# Designing a minibinder against a YunC family protein

The target is a YunC family protein from Desulfonatronospira sp.

Target sequence: MEECGQVIIDGKTYRYVDFPTPRTKLLVIRGGKGILGCGYFNMSVAEKIDEALAIVRGVQSVEDMLEAEVRKVSPAARELGVTPGMTGRQAMQLMA

Starting binder: MDFYEELEKIMEEAKVPEDDFFAIIAAYALGDQLLEESKNEEEALELYREKIKELIEVIKRME

Predicted structure:
């Protein structure tokens, strides 16, 4: 079973994790400068390690993440221009 | 209960790379997710010991 893969966003290839848990899954897309994570990602951890993190909620697939609304943005991600309210796709383009 | 202290001990035992911020942040996210999905902290940590090893292998395959 593939628990990771690749997705193409605006001509660039990004790697992702789609890891099953007892009730759902852990979803995250790795960008060149930051990370788009599902609702279980911890903003305090991202702040501690100075990592660009944008969080989307209510997602069941990587494709859902790209269309979902960003809900939280770490300080490092905000410096890259990521803001709440944009799509995950837009956030990934800024964190490329 | 020091859930995150125990979680961090397990992360060290599982050799989560200290220099791979992606692995680190994913490891914490898995911990938070299992805590939410489990009856209590002890059950979450017991499952985490197994699942963190699996997650690290998945991340290695991303190489």
């Amino acid at each position: 079973m593939e628990e990771c893969g690749q997705v193409i966003i605006d001509g660039k290839t990004y790697r992702y994790v789609d890891f099953p848990t007892p009730r759902t899954k852990l979803l995250v897309i790795r960008g060149g400068k930051g990370i788009l994570g599902c609702g279980y990602f911890n903003m305090s951890v991202a702040e501690k390690i100075d990592e660009a993190l944008a969080i989307v909620r209510g997602v069941q697939s990587v494709e859902d993440m790209l269309e979902a609304e960003v809900r939280k943005v770490s300080p490092a991600a905000r410096e890259l221009g990521v803001t709440p309210g944009m799509t995950g796709r837009q956030a990934m383009q800024l964190m490329a | 209960m020091d859930f995150y202290e125990e979680l961090e001990k397990i992360m060290e035992e599982a050799k989560v790379p200290e220099d791979d911020f992606f692995a680190i942040i994913a490891a914490y996210a898995l911990g938070d997710q299992l805590l939410e999905e489990s009856k209590n902290e002890e059950e979450a940590l017991e499952l985490y010991r197994e699942k963190i090893k699996e997650l690290i292998e998945v991340i290695k395959r991303m190489e």

Every structure and change in binding described here is computed, and none has been confirmed by measurement.

## Step 1: Q33A and K51Y

Q: The binder's Gln33, in helix 2, hydrogen-bonds to the target's Thr21 and Lys25 backbone and touches Leu26 and Tyr40. Its Lys51, in helix 3, rests on target Phe19. Would Q33A with K51Y hurt the binder's grip?

A: No, the predicted grip improves, and this design becomes the reference for the next comparison. Ala33 keeps only Tyr40, while Tyr51 covers both Phe19 and Pro22. An aromatic ring may suit those nonpolar neighbors, though either substitution could be responsible.

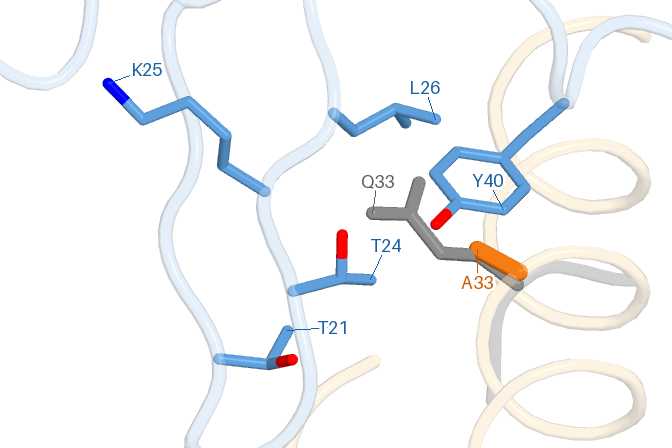
Q33A near target Thr21, Lys25, Leu26 and Tyr40, with the old side chain gray, the new one orange and target residues blue. In every panel, a dashed line is a polar contact in that particular model; the text counts only contacts that most of the models share.

## Step 2: Y51R, I59L and R61E

Q: In binder helix 3, Tyr51 covers target Phe19 and Pro22, Ile59 grazes Val17, and Arg61 forms a salt bridge with Glu3. Do Y51R, I59L and R61E improve or worsen binding?

A: Neither; the prediction is about neutral, and the reference stays. Arg51 keeps Phe19 and hydrogen-bonds to the target's Pro20 backbone, Leu59 remains peripheral, and Glu61 loses the salt bridge. Neither the ring nor the bridge seems indispensable.

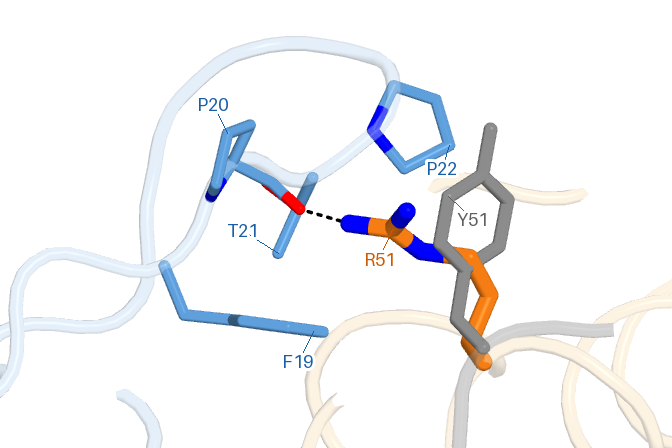
Y51R beside target Phe19, Pro20 and Pro22.

## Step 3: F22D, D32V and A33V

Q: In binder helix 2, Phe22 lies against target Val17, Val28, Arg30 and Ile35, Asp32 hydrogen-bonds to Asn42, and Ala33 touches Tyr40. True or false: with F22D, D32V and A33V, the binder holds less well than the reference.

A: True, predicted binding is far weaker. Asp22 pairs with target Arg30 but abandons the nonpolar residues and sits near the like-charged Glu51. Both valines touch Tyr40, and the Asn42 bond disappears. Replacing a ring with a charge in a greasy patch is the likeliest cost.

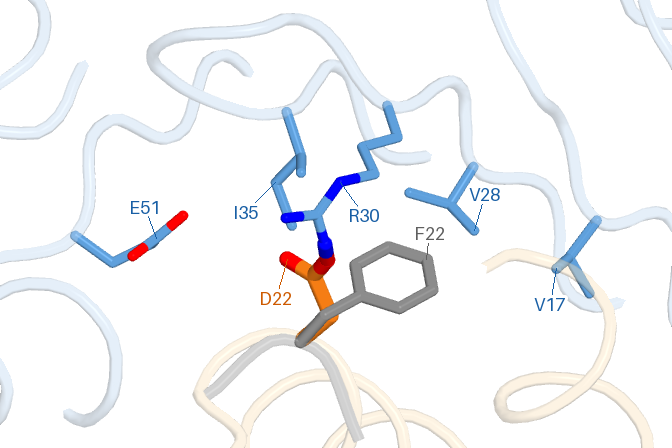
F22D among target Val17, Val28, Arg30, Ile35 and Glu51.

## Step 4: S38Y, E43Y and L47V

Q: Three binder residues surround target Arg23: Ser38 brushes it from a loop, while in helix 3 Glu43 forms a salt bridge with it and Leu47 leans on it. How do S38Y, E43Y and L47V change binding?

A: They erode predicted binding. Tyr38 reaches the arginine, but Tyr43 and Val47 make no lasting target contact. One new contact probably cannot repay the lost charge pair and packing.

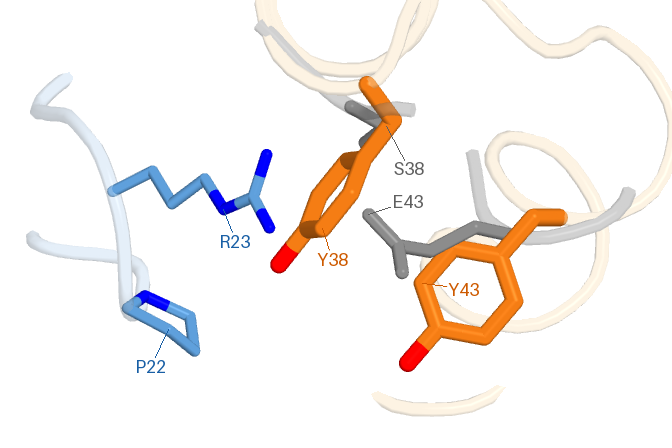
S38Y and E43Y near target Pro22 and Arg23.

## Step 5: A33I and E37L

Q: Binder Ala33 touches target Tyr40. A helical turn along, Glu37 hydrogen-bonds to that tyrosine and lies against Arg23 and Thr24. Would A33I with E37L weaken the hold?

A: Yes, greatly, in the prediction. Ile33 adds target Thr24 and Leu26. Leu37 keeps its neighbors and makes a backbone hydrogen bond with Arg23, but cannot bond to Tyr40. This polar loop region may want a flexible, polar partner at 37.

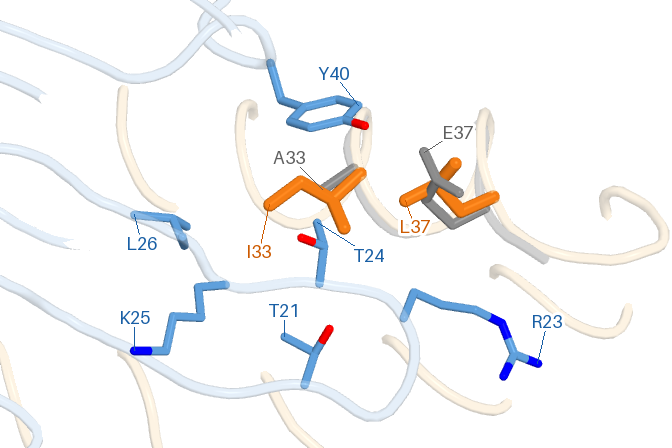
E37L and A33I beside target Arg23, Thr24, Leu26 and Tyr40.

## Step 6: A29V and V58K

Q: Binder Ala29, in helix 2, meets target Leu26 and Phe41. Val58, in helix 3, meets Glu3, Cys4, Val17 and Phe19. Is binding better or worse with A29V and V58K?

A: Much worse, as modelled. Val29 adds target Tyr40, while Lys58 loses Val17 and forms no salt bridge with Glu3. A charge on this largely nonpolar patch, crowding at 29, or both could be to blame.

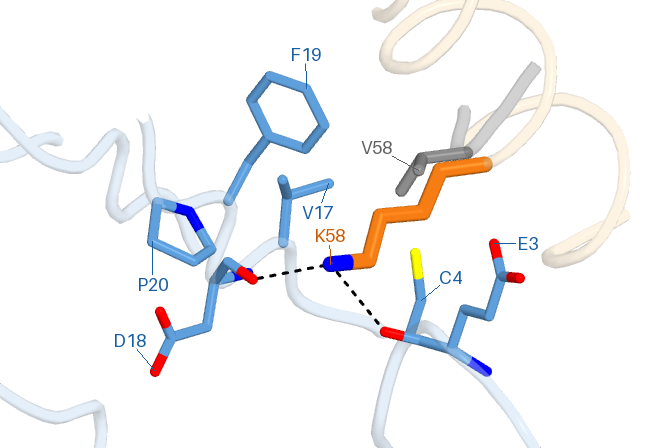
V58K near target Glu3, Cys4, Val17 and Phe19.

## Step 7: Y28L and E37Y

Q: Binder Tyr28, in helix 2, rests on target Val45, and Glu37 contacts Arg23, Thr24 and Tyr40. True or false: Y28L with E37Y binds less well than the reference.

A: True, and the predicted loss is large. Yet both new side chains keep the old partners, including the hydrogen bond to Tyr40. Elsewhere, binder Asp32 loses its bond to target Asn42, but the contacts do not clearly explain such a drop.

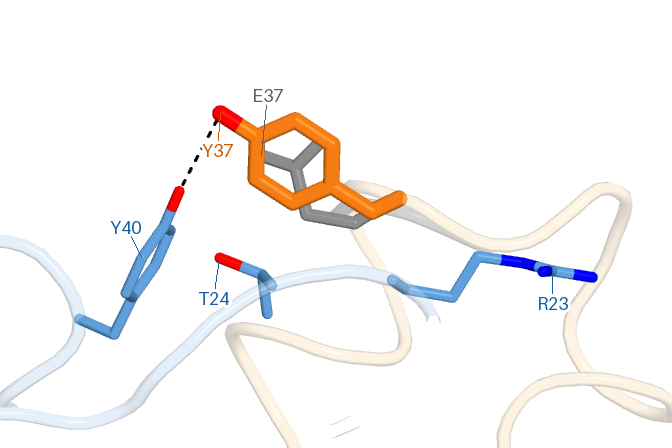
E37Y beside target Arg23, Thr24 and Tyr40.

## Step 8: F22A, E43H and R61N

Q: Binder Phe22 covers target Val17, Val28, Arg30 and Ile35, while Glu43 and Arg61 form salt bridges with target Arg23 and Glu3, respectively. What do F22A, E43H and R61N do to binding?

A: They sharply reduce predicted binding. Ala22 reaches only Arg30, and both bridges vanish. Since losing the Glu3 bridge is tolerated in step 2, the uncovered nonpolar patch is the main suspect, perhaps along with the Arg23 bridge.

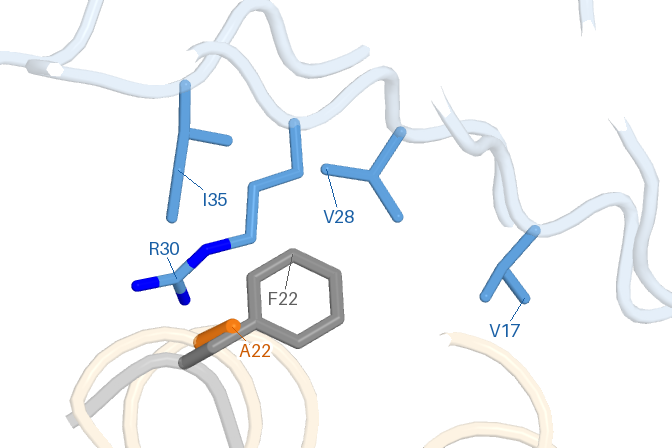
F22A among target Val17, Val28, Arg30 and Ile35.

## Step 9: F21G and A33I

Q: Binder Phe21, early in helix 2, touches target Ile49, and Ala33 touches Tyr40. Would F21G with A33I loosen the grip?

A: No, binding is expected to hold about steady, and the reference stays. Gly21 scarcely reaches the target, but binder Ile24 and Ile25 now meet Ile49, perhaps compensating. Ile33 adds target Thr21 and Leu26. Its tolerance here points toward E37L as the problem in step 5.

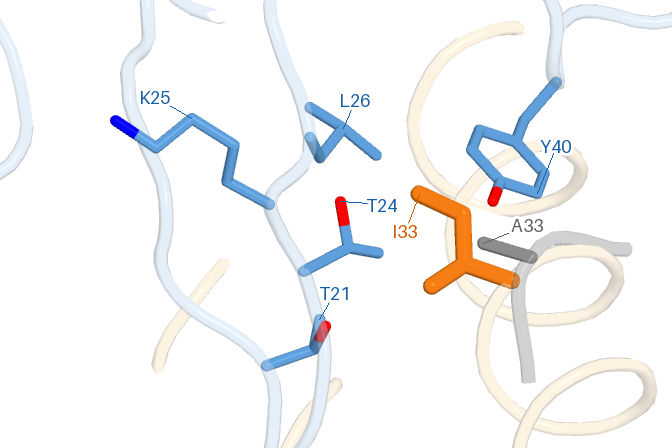
A33I near target Thr21, Leu26 and Tyr40.

## Step 10: I25L, A26T and E37Q

Q: In binder helix 2, Ile25 contacts target Ile35, Phe41, Val45 and Ala46, Ala26 grazes Leu26 and Phe41, and Glu37 contacts Arg23, Thr24 and Tyr40. Can you tell whether I25L, A26T and E37Q improve or worsen binding?

A: They improve predicted binding, and this becomes the new reference. Leu25 trades target Ile35 for Ile49 and Glu51, and Thr26 settles against Phe41. Gln37 hydrogen-bonds to Thr21, Tyr40 and the Arg23 backbone. Fuller packing and an amide that both donates and accepts hydrogen bonds may each help, but their shares cannot be separated.

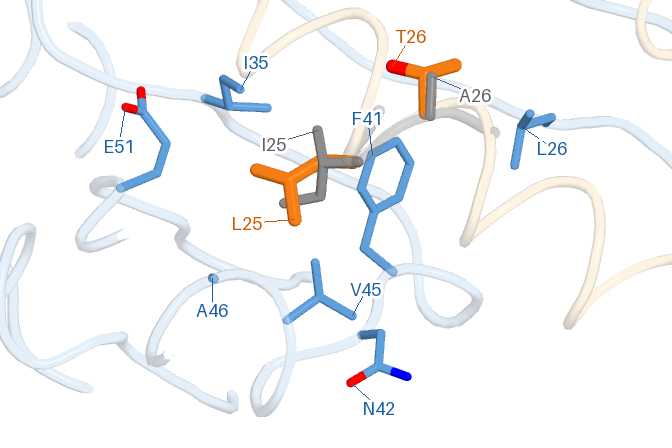
I25L and A26T near target Ile35, Phe41, Val45, Ala46 and Glu51.

## Step 11: F21G and E36H

Q: Binder Phe21 now touches target Ile49 and Glu51, and Glu36, in helix 2, hydrogen-bonds to Tyr40. True or false: F21G with E36H binds less well than the reference.

A: False; it is predicted to bind about as well, and the reference stays. Binder Ile24 again covers target Ile49 in place of the missing ring. His36 touches Tyr40 without a hydrogen bond. Both positions appear forgiving.

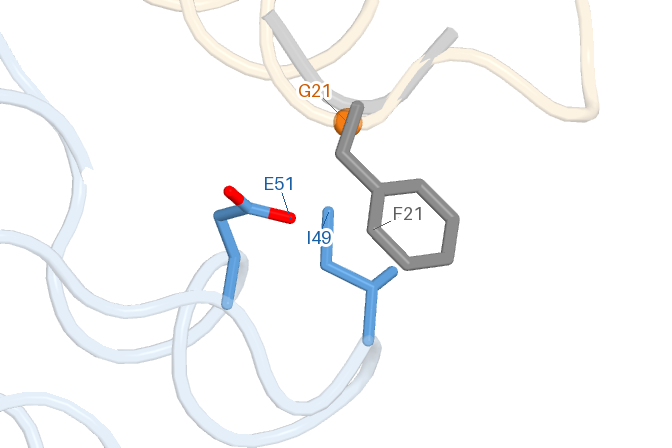
F21G near target Ile49 and Glu51.

## Step 12: L25R and E54Q

Q: Binder Leu25 lies against target Phe41, Val45, Ala46, Ile49 and Glu51. Glu54, in helix 3, touches Phe19 and sits near the like-charged Glu3. How do L25R and E54Q affect binding?

A: They weaken it in the prediction. Gln54 keeps Phe19 and removes the charge repulsion. Arg25 gains a salt bridge to target Glu51 and a hydrogen bond to the Asn42 backbone, but gives up Phe41, Ala46 and Ile49. Nonpolar packing seems worth more here than the new polar bonds.

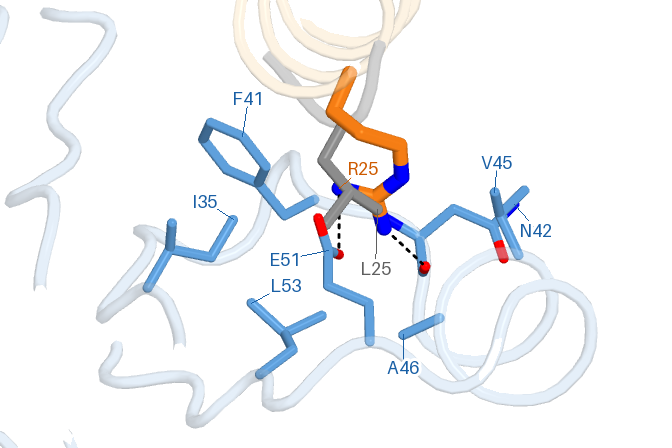
L25R among target Phe41, Asn42, Val45, Ala46 and Glu51.

## Step 13: E12K and E36H

Q: Binder Glu12, in helix 1, has no lasting target contact, while Glu36 hydrogen-bonds to target Tyr40. Would E12K with E36H hurt binding?

A: No, predicted binding stays about level, so the reference is unchanged. Lys12 also stays clear of the target, and His36 keeps only the packing against Tyr40. That hydrogen bond again looks dispensable.

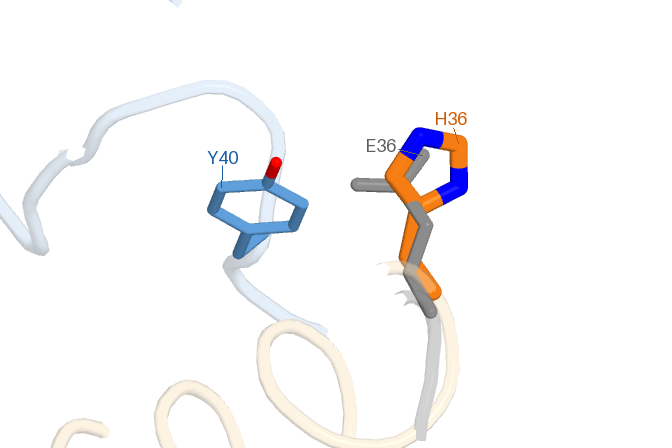
E36H beside target Tyr40.

## Step 14: D32A, E36H and E57P

Q: Binder Asp32 now only brushes target Tyr40 and Asn42, Glu36 bonds to Tyr40, and Glu57, in helix 3, has no stable target partner. Do D32A, E36H and E57P help or harm binding?

A: They harm predicted binding. Ala32 and His36 both touch Tyr40, and Pro57 stays off the target. E36H is tolerated in steps 11 and 13, so suspicion falls on the other two. Proline lacks the backbone NH that a helix needs and may distort helix 3, though losing Asp32 could also matter.

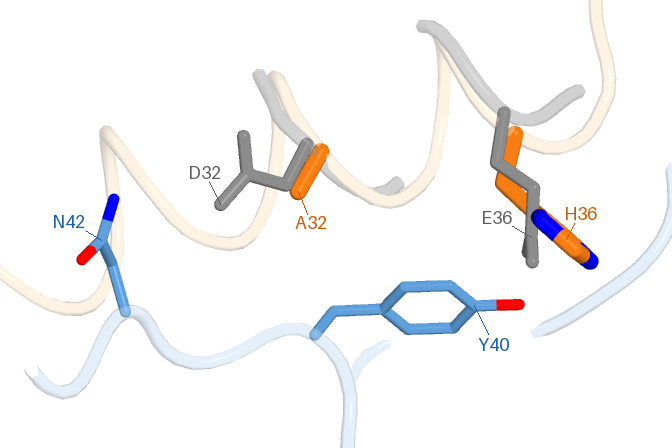
E36H and D32A near target Tyr40 and Asn42.

## Step 15: Y28I and A29W

Q: Binder Tyr28 rests on target Val45, and Ala29 sits against Tyr40 and Phe41. True or false: Y28I with A29W binds less well than the reference.

A: True, far less well by prediction. Ile28 keeps Val45, and Trp29 adds target Thr24, Lys25, Leu26 and Cys38. However, binder Leu30 loses target Phe19 and Leu34 loses Pro22, suggesting that the bulky ring displaces helix 2. Removing Tyr28, as in step 7, may also contribute.

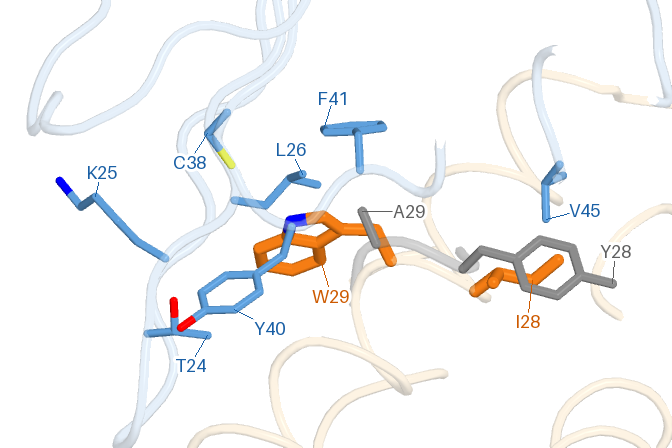
A29W and Y28I near target Thr24, Leu26, Cys38, Tyr40, Phe41 and Val45.

## Step 16: F22Y and E36K

Q: Binder Phe22 covers target Val17, Val28, Arg30 and Ile35, and Glu36 bonds to Tyr40. How do F22Y and E36K change binding?

A: They cut predicted binding sharply. Tyr22 loses Val17, and Lys36 touches Tyr40 without the hydrogen bond. Histidine sheds that bond at little apparent cost, so the added hydroxyl at 22 is the stronger suspect, although the positive charge at 36 may count too.

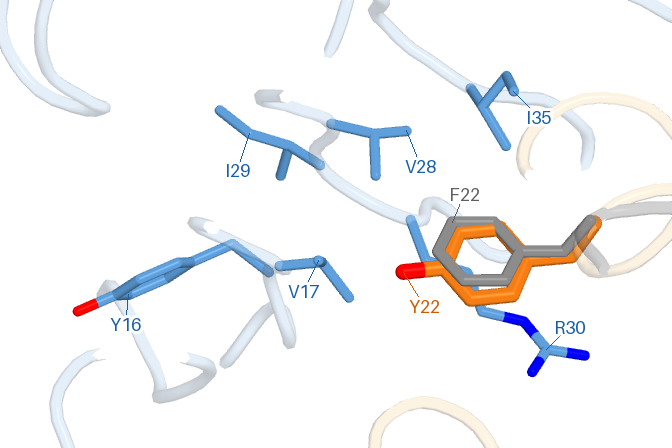
F22Y among target Val17, Val28, Arg30 and Ile35.

## Step 17: F22Y and D32V

Q: Binder Phe22 occupies that same patch, while Asp32 grazes target Tyr40 and Asn42. Would F22Y with D32V hurt the grip?

A: Yes, the predicted grip is far weaker. Tyr22 again loses Val17, Val32 touches Tyr40, and binder Asp20 loses its salt bridge to target Arg30. Two large losses sharing F22Y suggest that the patch accommodates a hydroxyl poorly, though the substitution is never tried alone.

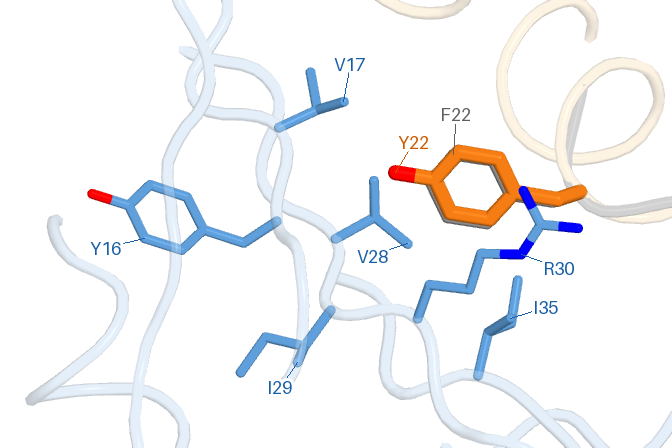
F22Y beside target Val17, Val28, Arg30 and Ile35.

## What this target wants from a binder

The best design comes from step 10 and carries I25L, A26T, Q33A, E37Q and K51Y. It is predicted to bind far better than the starting binder, with a confidently modelled interface.

Final binder: MDFYEELEKIMEEAKVPEDDFFAILTAYALGDALLEQSKNEEEALELYREYIKELIEVIKRME

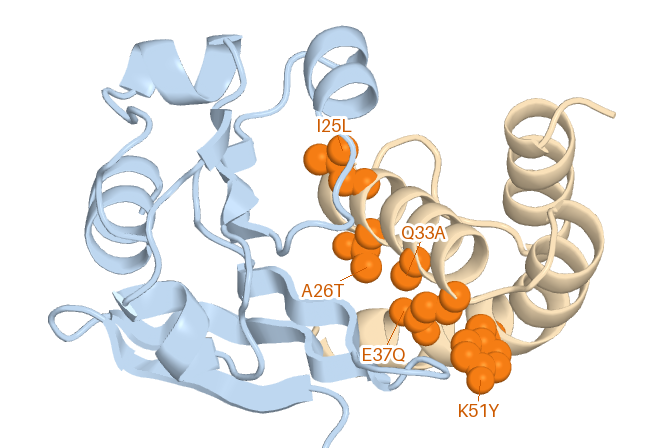
The final complex, with the target pale blue, the binder pale orange and side chains that differ from the start as orange spheres.

The predictions favor a nonpolar core along binder helix 2. Phe22 covers target Val17, Val28 and Ile35, and every design replacing it fares far worse. Leu25 and Thr26 meet target Phe41, Tyr28 rests on Val45, and position 29 appears best kept small. At the helix's far end, they favor a flexible polar residue such as Gln37, which bonds to target Thr21, Arg23 and Tyr40.

On binder helix 3, the favored design places Tyr51, Leu55 and Val58 on target Phe19. Met62, never varied, lies along the strand from target Arg15 to Val17. Binder positions 21, 33, 36, 51 and 61 tolerate at least some change.

Because substitutions arrive in groups, individual blame remains an inference. Still, the predictions argue against charges at binder positions 22, 25 and 58, a hydroxyl at 22, bulk at 29, leucine or tyrosine at 37, and proline within helix 3. Here, a new salt bridge does not appear to make up for lost nonpolar packing.